Q: The target is a DUF2922 domain-containing protein from Candidatus Avidaminococcus intestinavium.

Target: MSKVLELVFKDAKGKTKSFNINDPRDTVTKAEAETAMKSIITANVFNTTNGDLTDISEARVRTTVVEPLA

Starting antibody Fv: VH: QVQLLESGGKLVKPGGSLRLSCAASGFTFSKYAMIWIRQAPGKGLEWISYIDSDGDNKIYADSLMGRFTISRDNAKNSLYLQMNSLRTEDTAVYYCARDLAIYSDPYIPSVGFDHWGQGTLVTVSS VL: DIVMTQSPLSLPVTPGEPASISCRSSQSLRPKVGFHFLEWYLQKPGQSPQLLIYLIALLSSGVPDRFSGSGSGTDFTLKISRVEAEDAGVYYCMQSNHNSLTFGGGTKVEIK

In silico complex, binder last:
Amino acid sequence: MSKVLELVFKDAKGKTKSFNINDPRDTVTKAEAETAMKSIITANVFNTTNGDLTDISEARVRTTVVEPLA
Amino acid sequence: QVQLLESGGKLVKPGGSLRLSCAASGFTFSKYAMIWIRQAPGKGLEWISYIDSDGDNKIYADSLMGRFTISRDNAKNSLYLQMNSLRTEDTAVYYCARDLAIYSDPYIPSVGFDHWGQGTLVTVSS
Amino acid sequence: DIVMTQSPLSLPVTPGEPASISCRSSQSLRPKVGFHFLEWYLQKPGQSPQLLIYLIALLSSGVPDRFSGSGSGTDFTLKISRVEAEDAGVYYCMQSNHNSLTFGGGTKVEIK
Repeated sequence: MSKVLELVFKDAKGKTKSFNINDPRDTVTKAEAETAMKSIITANVFNTTNGDLTDISEARVRTTVVEPLA
Repeated sequence: QVQLLESGGKLVKPGGSLRLSCAASGFTFSKYAMIWIRQAPGKGLEWISYIDSDGDNKIYADSLMGRFTISRDNAKNSLYLQMNSLRTEDTAVYYCARDLAIYSDPYIPSVGFDHWGQGTLVTVSS
Repeated sequence: DIVMTQSPLSLPVTPGEPASISCRSSQSLRPKVGFHFLEWYLQKPGQSPQLLIYLIALLSSGVPDRFSGSGSGTDFTLKISRVEAEDAGVYYCMQSNHNSLTFGGGTKVEIK
């Protein structure tokens, strides 16, 4: 089983940009993720193709399970 | 289980060269960016170099002044550090580590080093 | 040149009491491109460092909930709500951007 934490931001033009983080803690919460994302927005001023990140769009965990056949 | 094992640390004279290796197992090595960090005896942690999962992007601490080269061989699950023009100040335990981030943009920094090797000691002394 | 300053340098604590460690960057770094992240590591005596917190506030796998991280701008904090004997060691913050990674000088936490 593998897990990827996907942090999705919006830029000033409403386009999305995401970070994907390997092997997050099983108990990661929406509140923890949003706190980190807000801190990232506040701590960072940087240029993307569409300007600075301005808001949170979504935080989610993608889980992949591979079961071998017997 | 994720394992990282550094090797190659030894006593060398100032001006010498040394190549460190880091053998990875228990994970898909080619998926992860890798880092070298060192710790001089009784001192804090110092970042040395970073290499992305493909080996296309390499970053070095300015203090190295171009003396070190990071590389990887994804077919052998191995990370390397070539150290040249060694100085007594390079005496340290050298750690390899893997980064959590999956990069979709070359401007995304490291996120966190979730697994570290046990380190290999390099001593630079006359 | 980014300098990460930790305080205190040494922190004796009584088991069961809270602890707080500060990490401050010498200046607010706003790279023209890329991101700025902050992490916390613990190095227990005789061990390799271990990741505690990444992205300012997210706990690494296996890290107990008594640890928390917060901060923004130049000022960042690691808190332990109730210190246990196993928490002894040297705590390092680390700041990263697309060009460089910089560790703080460390905070030695000792159990009294």

A: All structures and binding effects discussed here are predicted, not measured.

Q: Numbering each chain sequentially, take VH p.Leu100Met/VH p.Tyr103Gly/VL p.Val33Lys/VL p.Ala57Leu. VH Leu100 contacts target Ile21 and Asn22, VL Ala57 meets target Ala36, and the others contribute little contact. How does this mutant compare with the start?

A: It is predicted to bind more tightly and becomes the parent. VL Leu57 spans target helix residues Glu32, Thr35 and Ala36. That wider coverage may help, but no mutation is isolated.

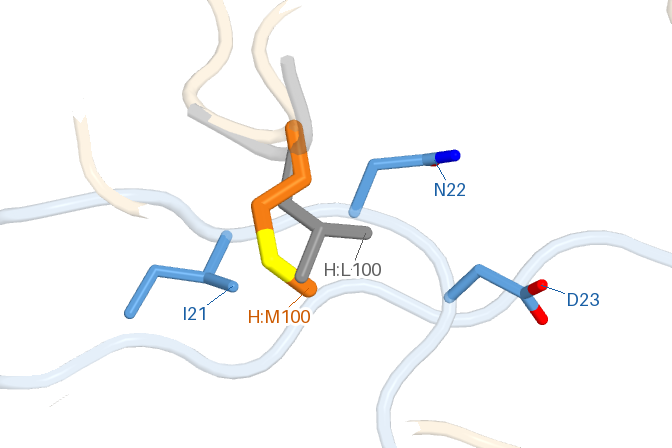
VH p.Leu100Met, old side chain gray and new orange, with target Ile21, Asn22 and Asp23 in blue. Dashes in these pictures mark polar contacts in a single prediction; the discussion ignores those that don't recur across predictions.

Q: VH Ile102 rests against target Val4 and Asn22. Does VH p.Ile102Thr strengthen binding?

A: No, predicted binding stays roughly level, so the parent stands. Threonine loses that packing but keeps a backbone hydrogen bond to target Asn20, which may matter more.

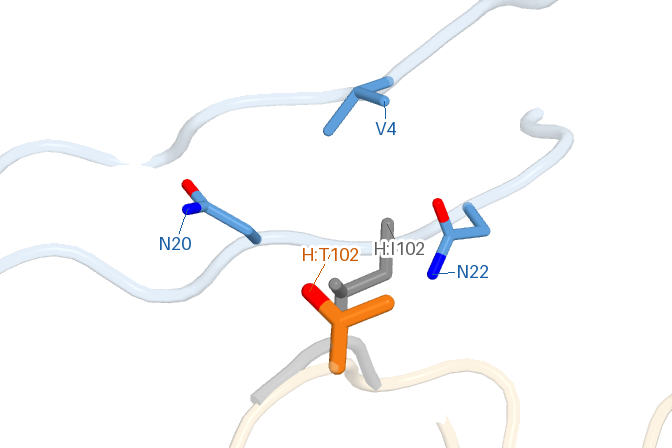
VH p.Ile102Thr with target Val4, Asn20 and Asn22.

Q: Rank VH p.Tyr32Lys/VH p.Ala101Pro/VL p.Leu29Trp/VL p.Leu55Ile against the parent. The old residues respectively hydrogen-bond to target Asn22, graze its Asn20, graze its Ala43 and contact its Ile40.

A: They look equivalent in prediction, so the parent stays. Added packing on target Phe19, Ala36 and Ala43 may offset contacts that VL Phe35 loses.

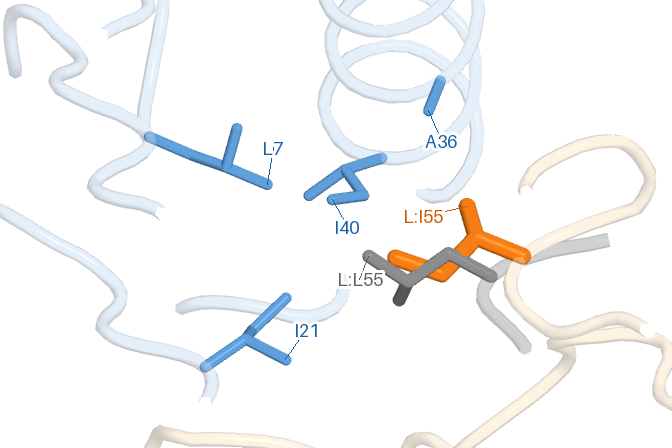
VL p.Leu55Ile with target Leu7, Ile21, Ala36 and Ile40.

Q: VL Lys33 brushes target Val45 and Phe46. Would VL p.Lys33His hurt?

A: No real effect is expected, and lysine stays. Histidine makes no lasting contact, suggesting those light touches contribute little.

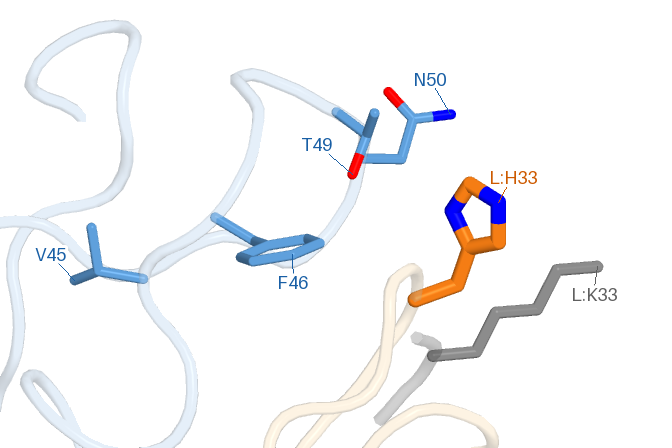
VL p.Lys33His with target Val45, Phe46, Thr49 and Asn50.

Q: Is VH p.Ile102Phe/VL p.Phe37Tyr worth pursuing? The isoleucine contacts target Val4 and Asn22, the phenylalanine target Phe19 and Ile40.

A: No, it is predicted to bind worse. VH Phe102 keeps those contacts, but VL Tyr37 only skims target Phe46. Its hydroxyl may suit this hydrophobic patch poorly.

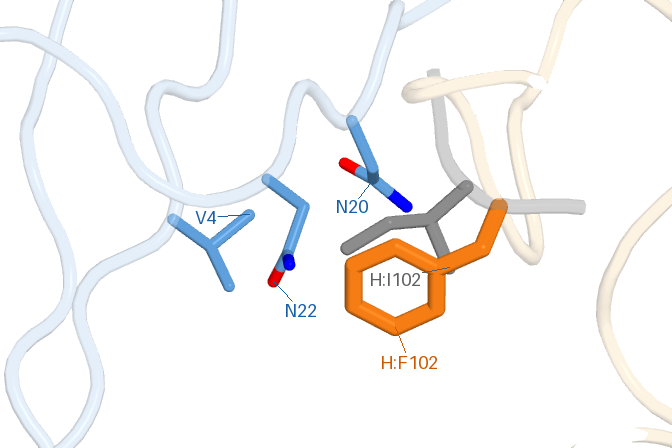
VH p.Ile102Phe with target Val4, Asn20 and Asn22.

Q: Which way would VL p.Phe35Leu/p.Phe37His/p.Leu57Tyr/p.Leu58Arg move binding? Both phenylalanines touch target Phe19 and Ile40, both leucines target Glu32 and Ala36.

A: Sharply downward, by prediction. No reliable binding arrangement emerges, so the new contacts are unknown. Disturbing two hydrophobic patches together is a plausible cause.

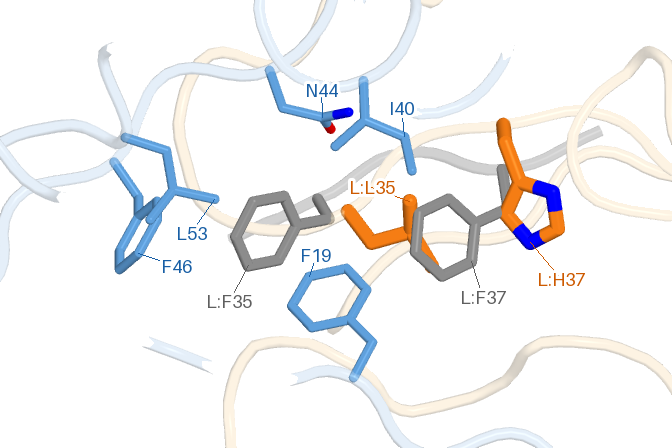
VL p.Phe35Leu/p.Phe37His, overlaid on the parent's pose, with target Phe19, Ile40, Asn44, Phe46 and Leu53.

Q: VL Leu59 lies against target Arg25. How does VL p.Leu59Ile bind?

A: About as the parent does, in the model, so leucine stays. Isoleucine keeps the contact, probably because its size and chemistry are similar.

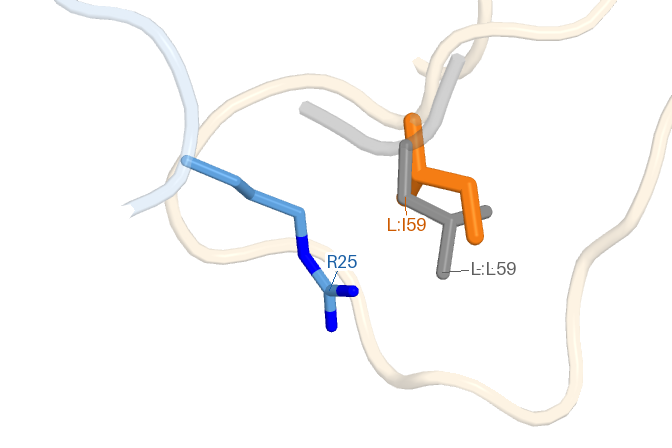
VL p.Leu59Ile with target Arg25.

Q: VH Tyr107 has no stable contact, and VL Leu29 grazes target Ala43. Does VH p.Tyr107Asp/VL p.Leu29Tyr strengthen binding?

A: Yes, predicted binding strengthens, making this the parent. VH Asp107 forms a salt bridge with target Lys17, while VL Tyr29 finds no steady partner. Charge pairing is the likelier cause, though the mutations come together.

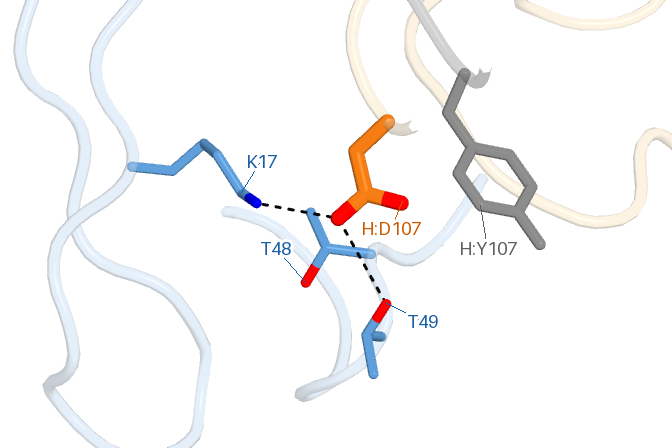
VH p.Tyr107Asp with target Lys17, Thr48 and Thr49.

Q: VL Lys33 now lacks steady contact, and VL Leu55 just reaches target Leu7, Ile21 and Ala36. Which binds more strongly, VL p.Lys33Leu/p.Leu55Phe or the parent?

A: Neither, by prediction, so the parent remains. VL Phe55 settles against target Leu7, Phe19 and Ile21, but VH Tyr32 loses packing on target Asn22, perhaps cancelling any gain.

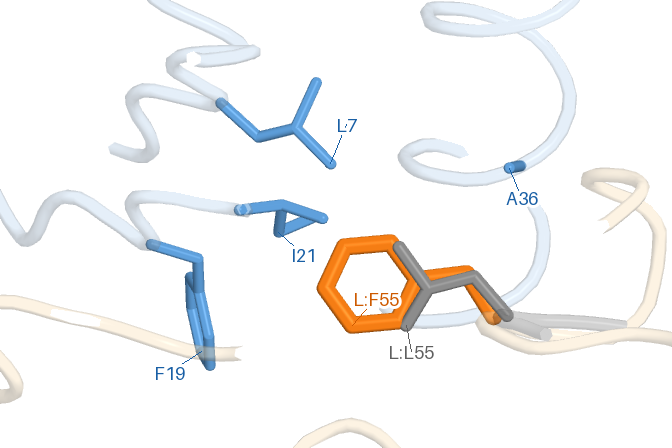
VL p.Leu55Phe with target Leu7, Phe19, Ile21 and Ala36.

Q: Would VH p.Asp105Glu/VH p.Val111Leu/VL p.Leu58Met/VL p.Ser61Asp hurt? The originals respectively pair with target Lys17, contact its Ile21, cover its Glu32 and Ala36, and brush its Asp23 and Arg25.

A: Yes, it is predicted to hurt. Although VL Asp61 packs against target Arg25, VL Val63 loses its hydrogen bond there. VH Glu105 loses the salt bridge, and VL Met58 leaves target Glu32. Any of these could contribute.

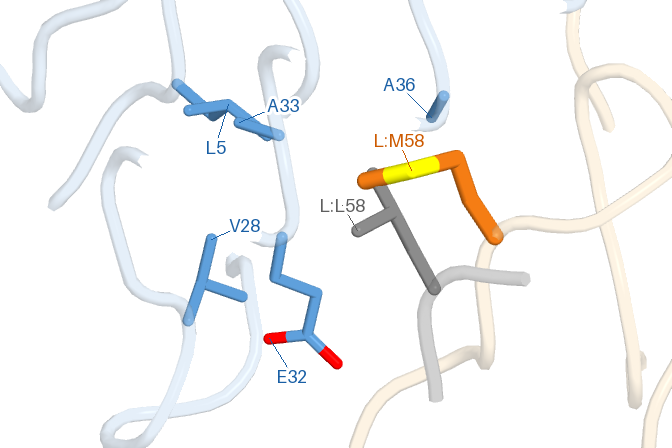
VL p.Leu58Met with target Leu5, Val28, Glu32, Ala33 and Ala36.

Q: VL Ser60 scarcely reaches target Arg25. Is VL p.Ser60Ala worth pursuing?

A: Not for binding, which is predicted to be essentially unchanged. Alanine makes the same marginal contact, so the hydroxyl seems dispensable.

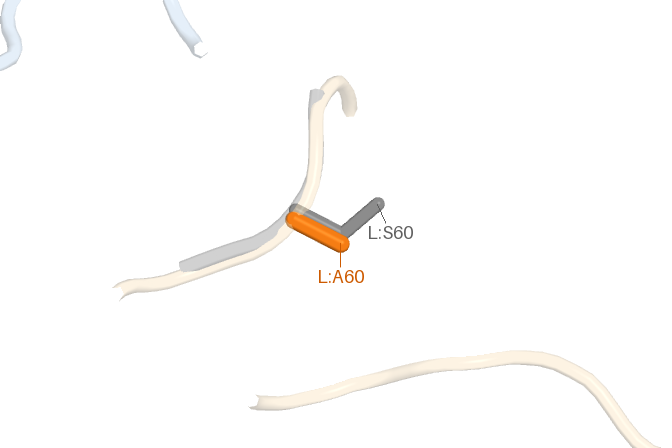
VL p.Ser60Ala, with no target residue close enough to draw.

Q: VH Pro106 has no lasting target contact. Which way would VH p.Pro106Met move binding?

A: Upward, in prediction, and this becomes the parent. The pose shifts, and methionine contacts target Phe9, Lys17, Ser18, Phe19 and Leu53. Covering this largely hydrophobic surface apparently outweighs losing both salt bridges to target Lys17.

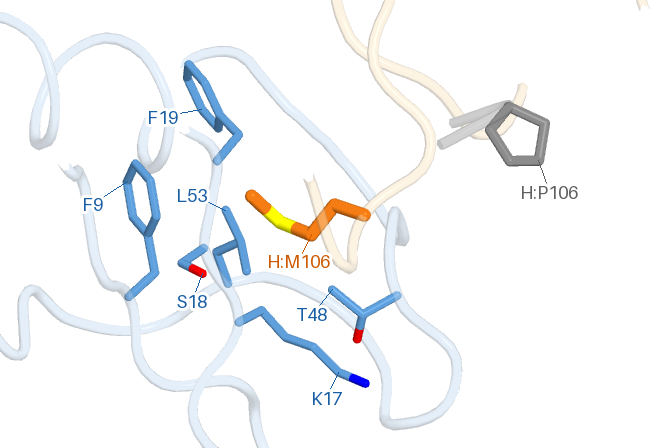
VH p.Pro106Met, the old binder overlaid on the new pose, with target Phe9, Lys17, Ser18, Phe19 and Leu53.

Q: VH Ser104 hydrogen-bonds to target Ser18 and touches its Phe19; VL Tyr54 meets target Ile21. How does VH p.Ser104Asp/VL p.Tyr54His bind?

A: Far more weakly than the parent, by prediction. VL His54 keeps its contact, but VH Asp104 disengages and VH Asp105 loses its hydrogen bonds to target Ser18. Adjacent negative charges may unsettle the loop.

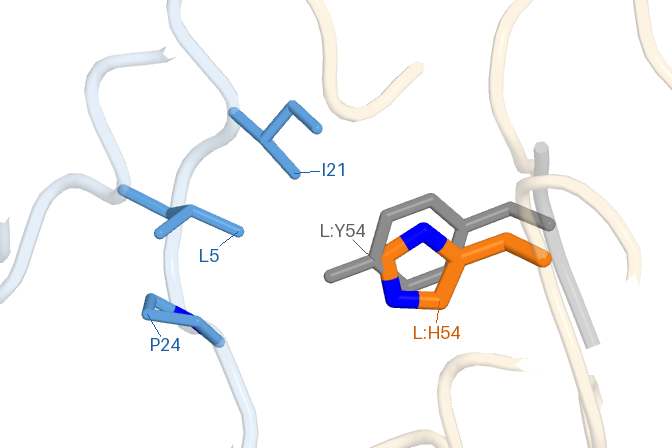
VL p.Tyr54His with target Leu5, Ile21 and Pro24.

Q: VL Leu57 covers target Glu32, Thr35 and Ala36. Does VL p.Leu57Val strengthen binding?

A: No, predicted binding weakens. Valine loses target Glu32, probably being too short to span this stretch of helix.

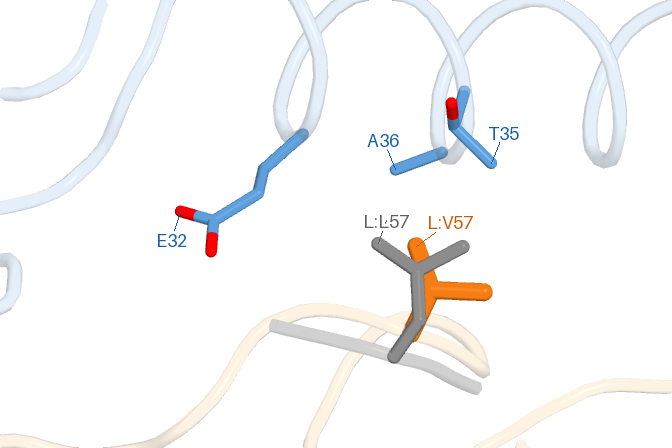
VL p.Leu57Val with target Glu32, Thr35 and Ala36.

Q: Rank VH p.Ser104Leu/VL p.Phe35Met/VL p.Leu59Tyr/VL p.Ser61Gln against the parent. VH Ser104 contacts target Ser18 and Phe19, VL Phe35 covers target Ile40, Asn44 and Leu53, and the others border target Arg25.

A: The parent is predicted to bind far more strongly. New hydrogen bonds reach target Arg25 and Asp26, but VL Met35 merely grazes target Val45, and VH Asp105 loses its bonds to target Ser18. Those losses probably dominate.

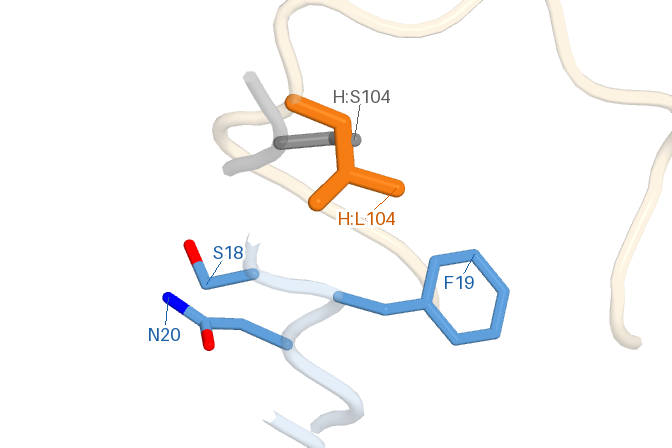
VH p.Ser104Leu with target Ser18, Phe19 and Asn20.

Q: VH Asp105 lies against target Lys17 and hydrogen-bonds to the backbone of target Ser18. Would VH p.Asp105His hurt?

A: Yes, it is predicted to hurt badly. Histidine holds no steady contact, and VH Met106 loses target Phe9 and Ser18. Aspartate seems to anchor the loop along this strand.

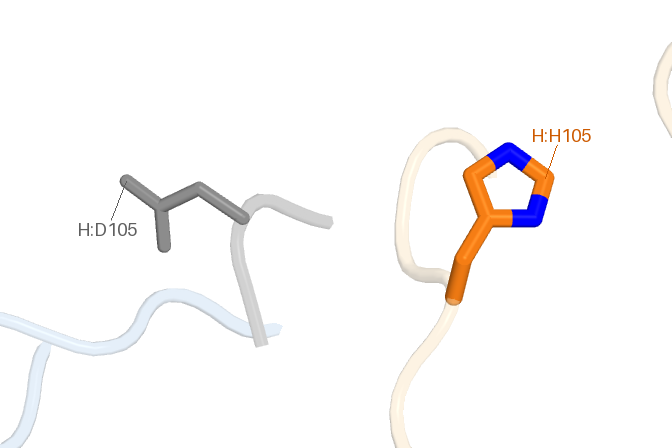
VH p.Asp105His, the old binder overlaid on the new pose, with no target residue close enough to draw.

Q: VL His98 makes no stable target contact. Is VL p.His98Leu worth pursuing?

A: Yes, it is predicted to bind better and becomes the parent. Leucine makes no stable contact either, leaving no direct explanation. The effect may be indirect: VH Met106 gains target Phe46 and VH Val111 gains target Phe19, although VH Ser104 loses its hydrogen bond.

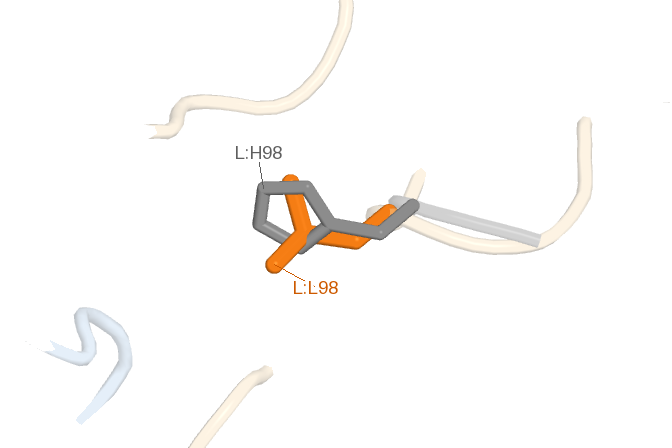
VL p.His98Leu, with no target residue close enough to draw.

Q: VH Pro109 rests on target Phe46. Which way would VH p.Pro109Gln move binding?

A: Steeply downward, in the model. Glutamine meets target Phe19 instead, which VH Ile108 and VL Leu55 both lose. Proline's rigid, nonpolar ring probably supports the loop's fit.

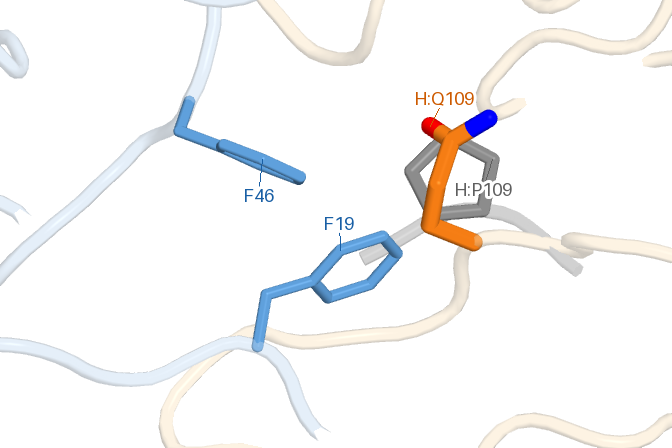
VH p.Pro109Gln with target Phe19 and Phe46.

Q: Which design is best overall?

A: The one carrying VH p.Leu100Met/p.Tyr103Gly/p.Pro106Met/p.Tyr107Asp and VL p.Leu29Tyr/p.Val33Lys/p.Ala57Leu/p.His98Leu. It is predicted to bind far better than the start, with a confidently modelled interface.

Its sequence: VH: QVQLLESGGKLVKPGGSLRLSCAASGFTFSKYAMIWIRQAPGKGLEWISYIDSDGDNKIYADSLMGRFTISRDNAKNSLYLQMNSLRTEDTAVYYCARDMAIGSDMDIPSVGFDHWGQGTLVTVSS VL: DIVMTQSPLSLPVTPGEPASISCRSSQSYRPKKGFHFLEWYLQKPGQSPQLLIYLILLLSSGVPDRFSGSGSGTDFTLKISRVEAEDAGVYYCMQSNLNSLTFGGGTKVEIK

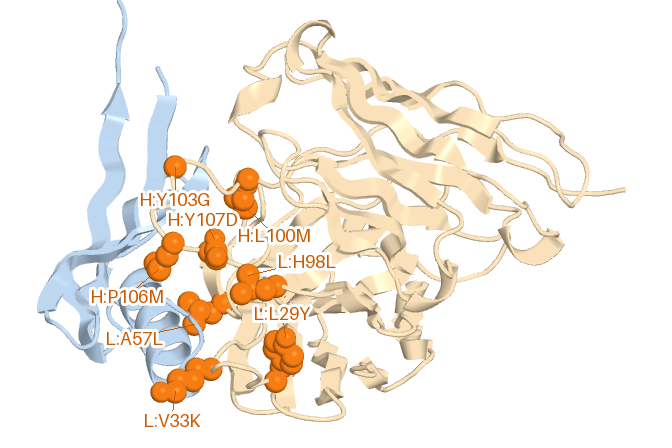
The final complex, target pale blue and binder pale orange, with side chains that differ from the start as orange spheres.

Q: What does this target want from a binder?

A: The predictions favor backbone hydrogen bonds from VH positions 100, 102 and 105 to the target strand spanning Ser18 to Asn22, plus hydrophobic cover around target Phe19, Ile40 and Phe46. Single mutations support aspartate at VH 105, methionine at VH 106, proline at VH 109, leucine's reach at VL 57 and, apparently indirectly, leucine at VL 98.

Combined mutants suggest, less certainly, keeping phenylalanines at VL 35 and 37 and a small serine at VH 104. The predictions disfavor polar groups in the hydrophobic patch and changes that pull the VH loop off the strand, even when they add contacts elsewhere.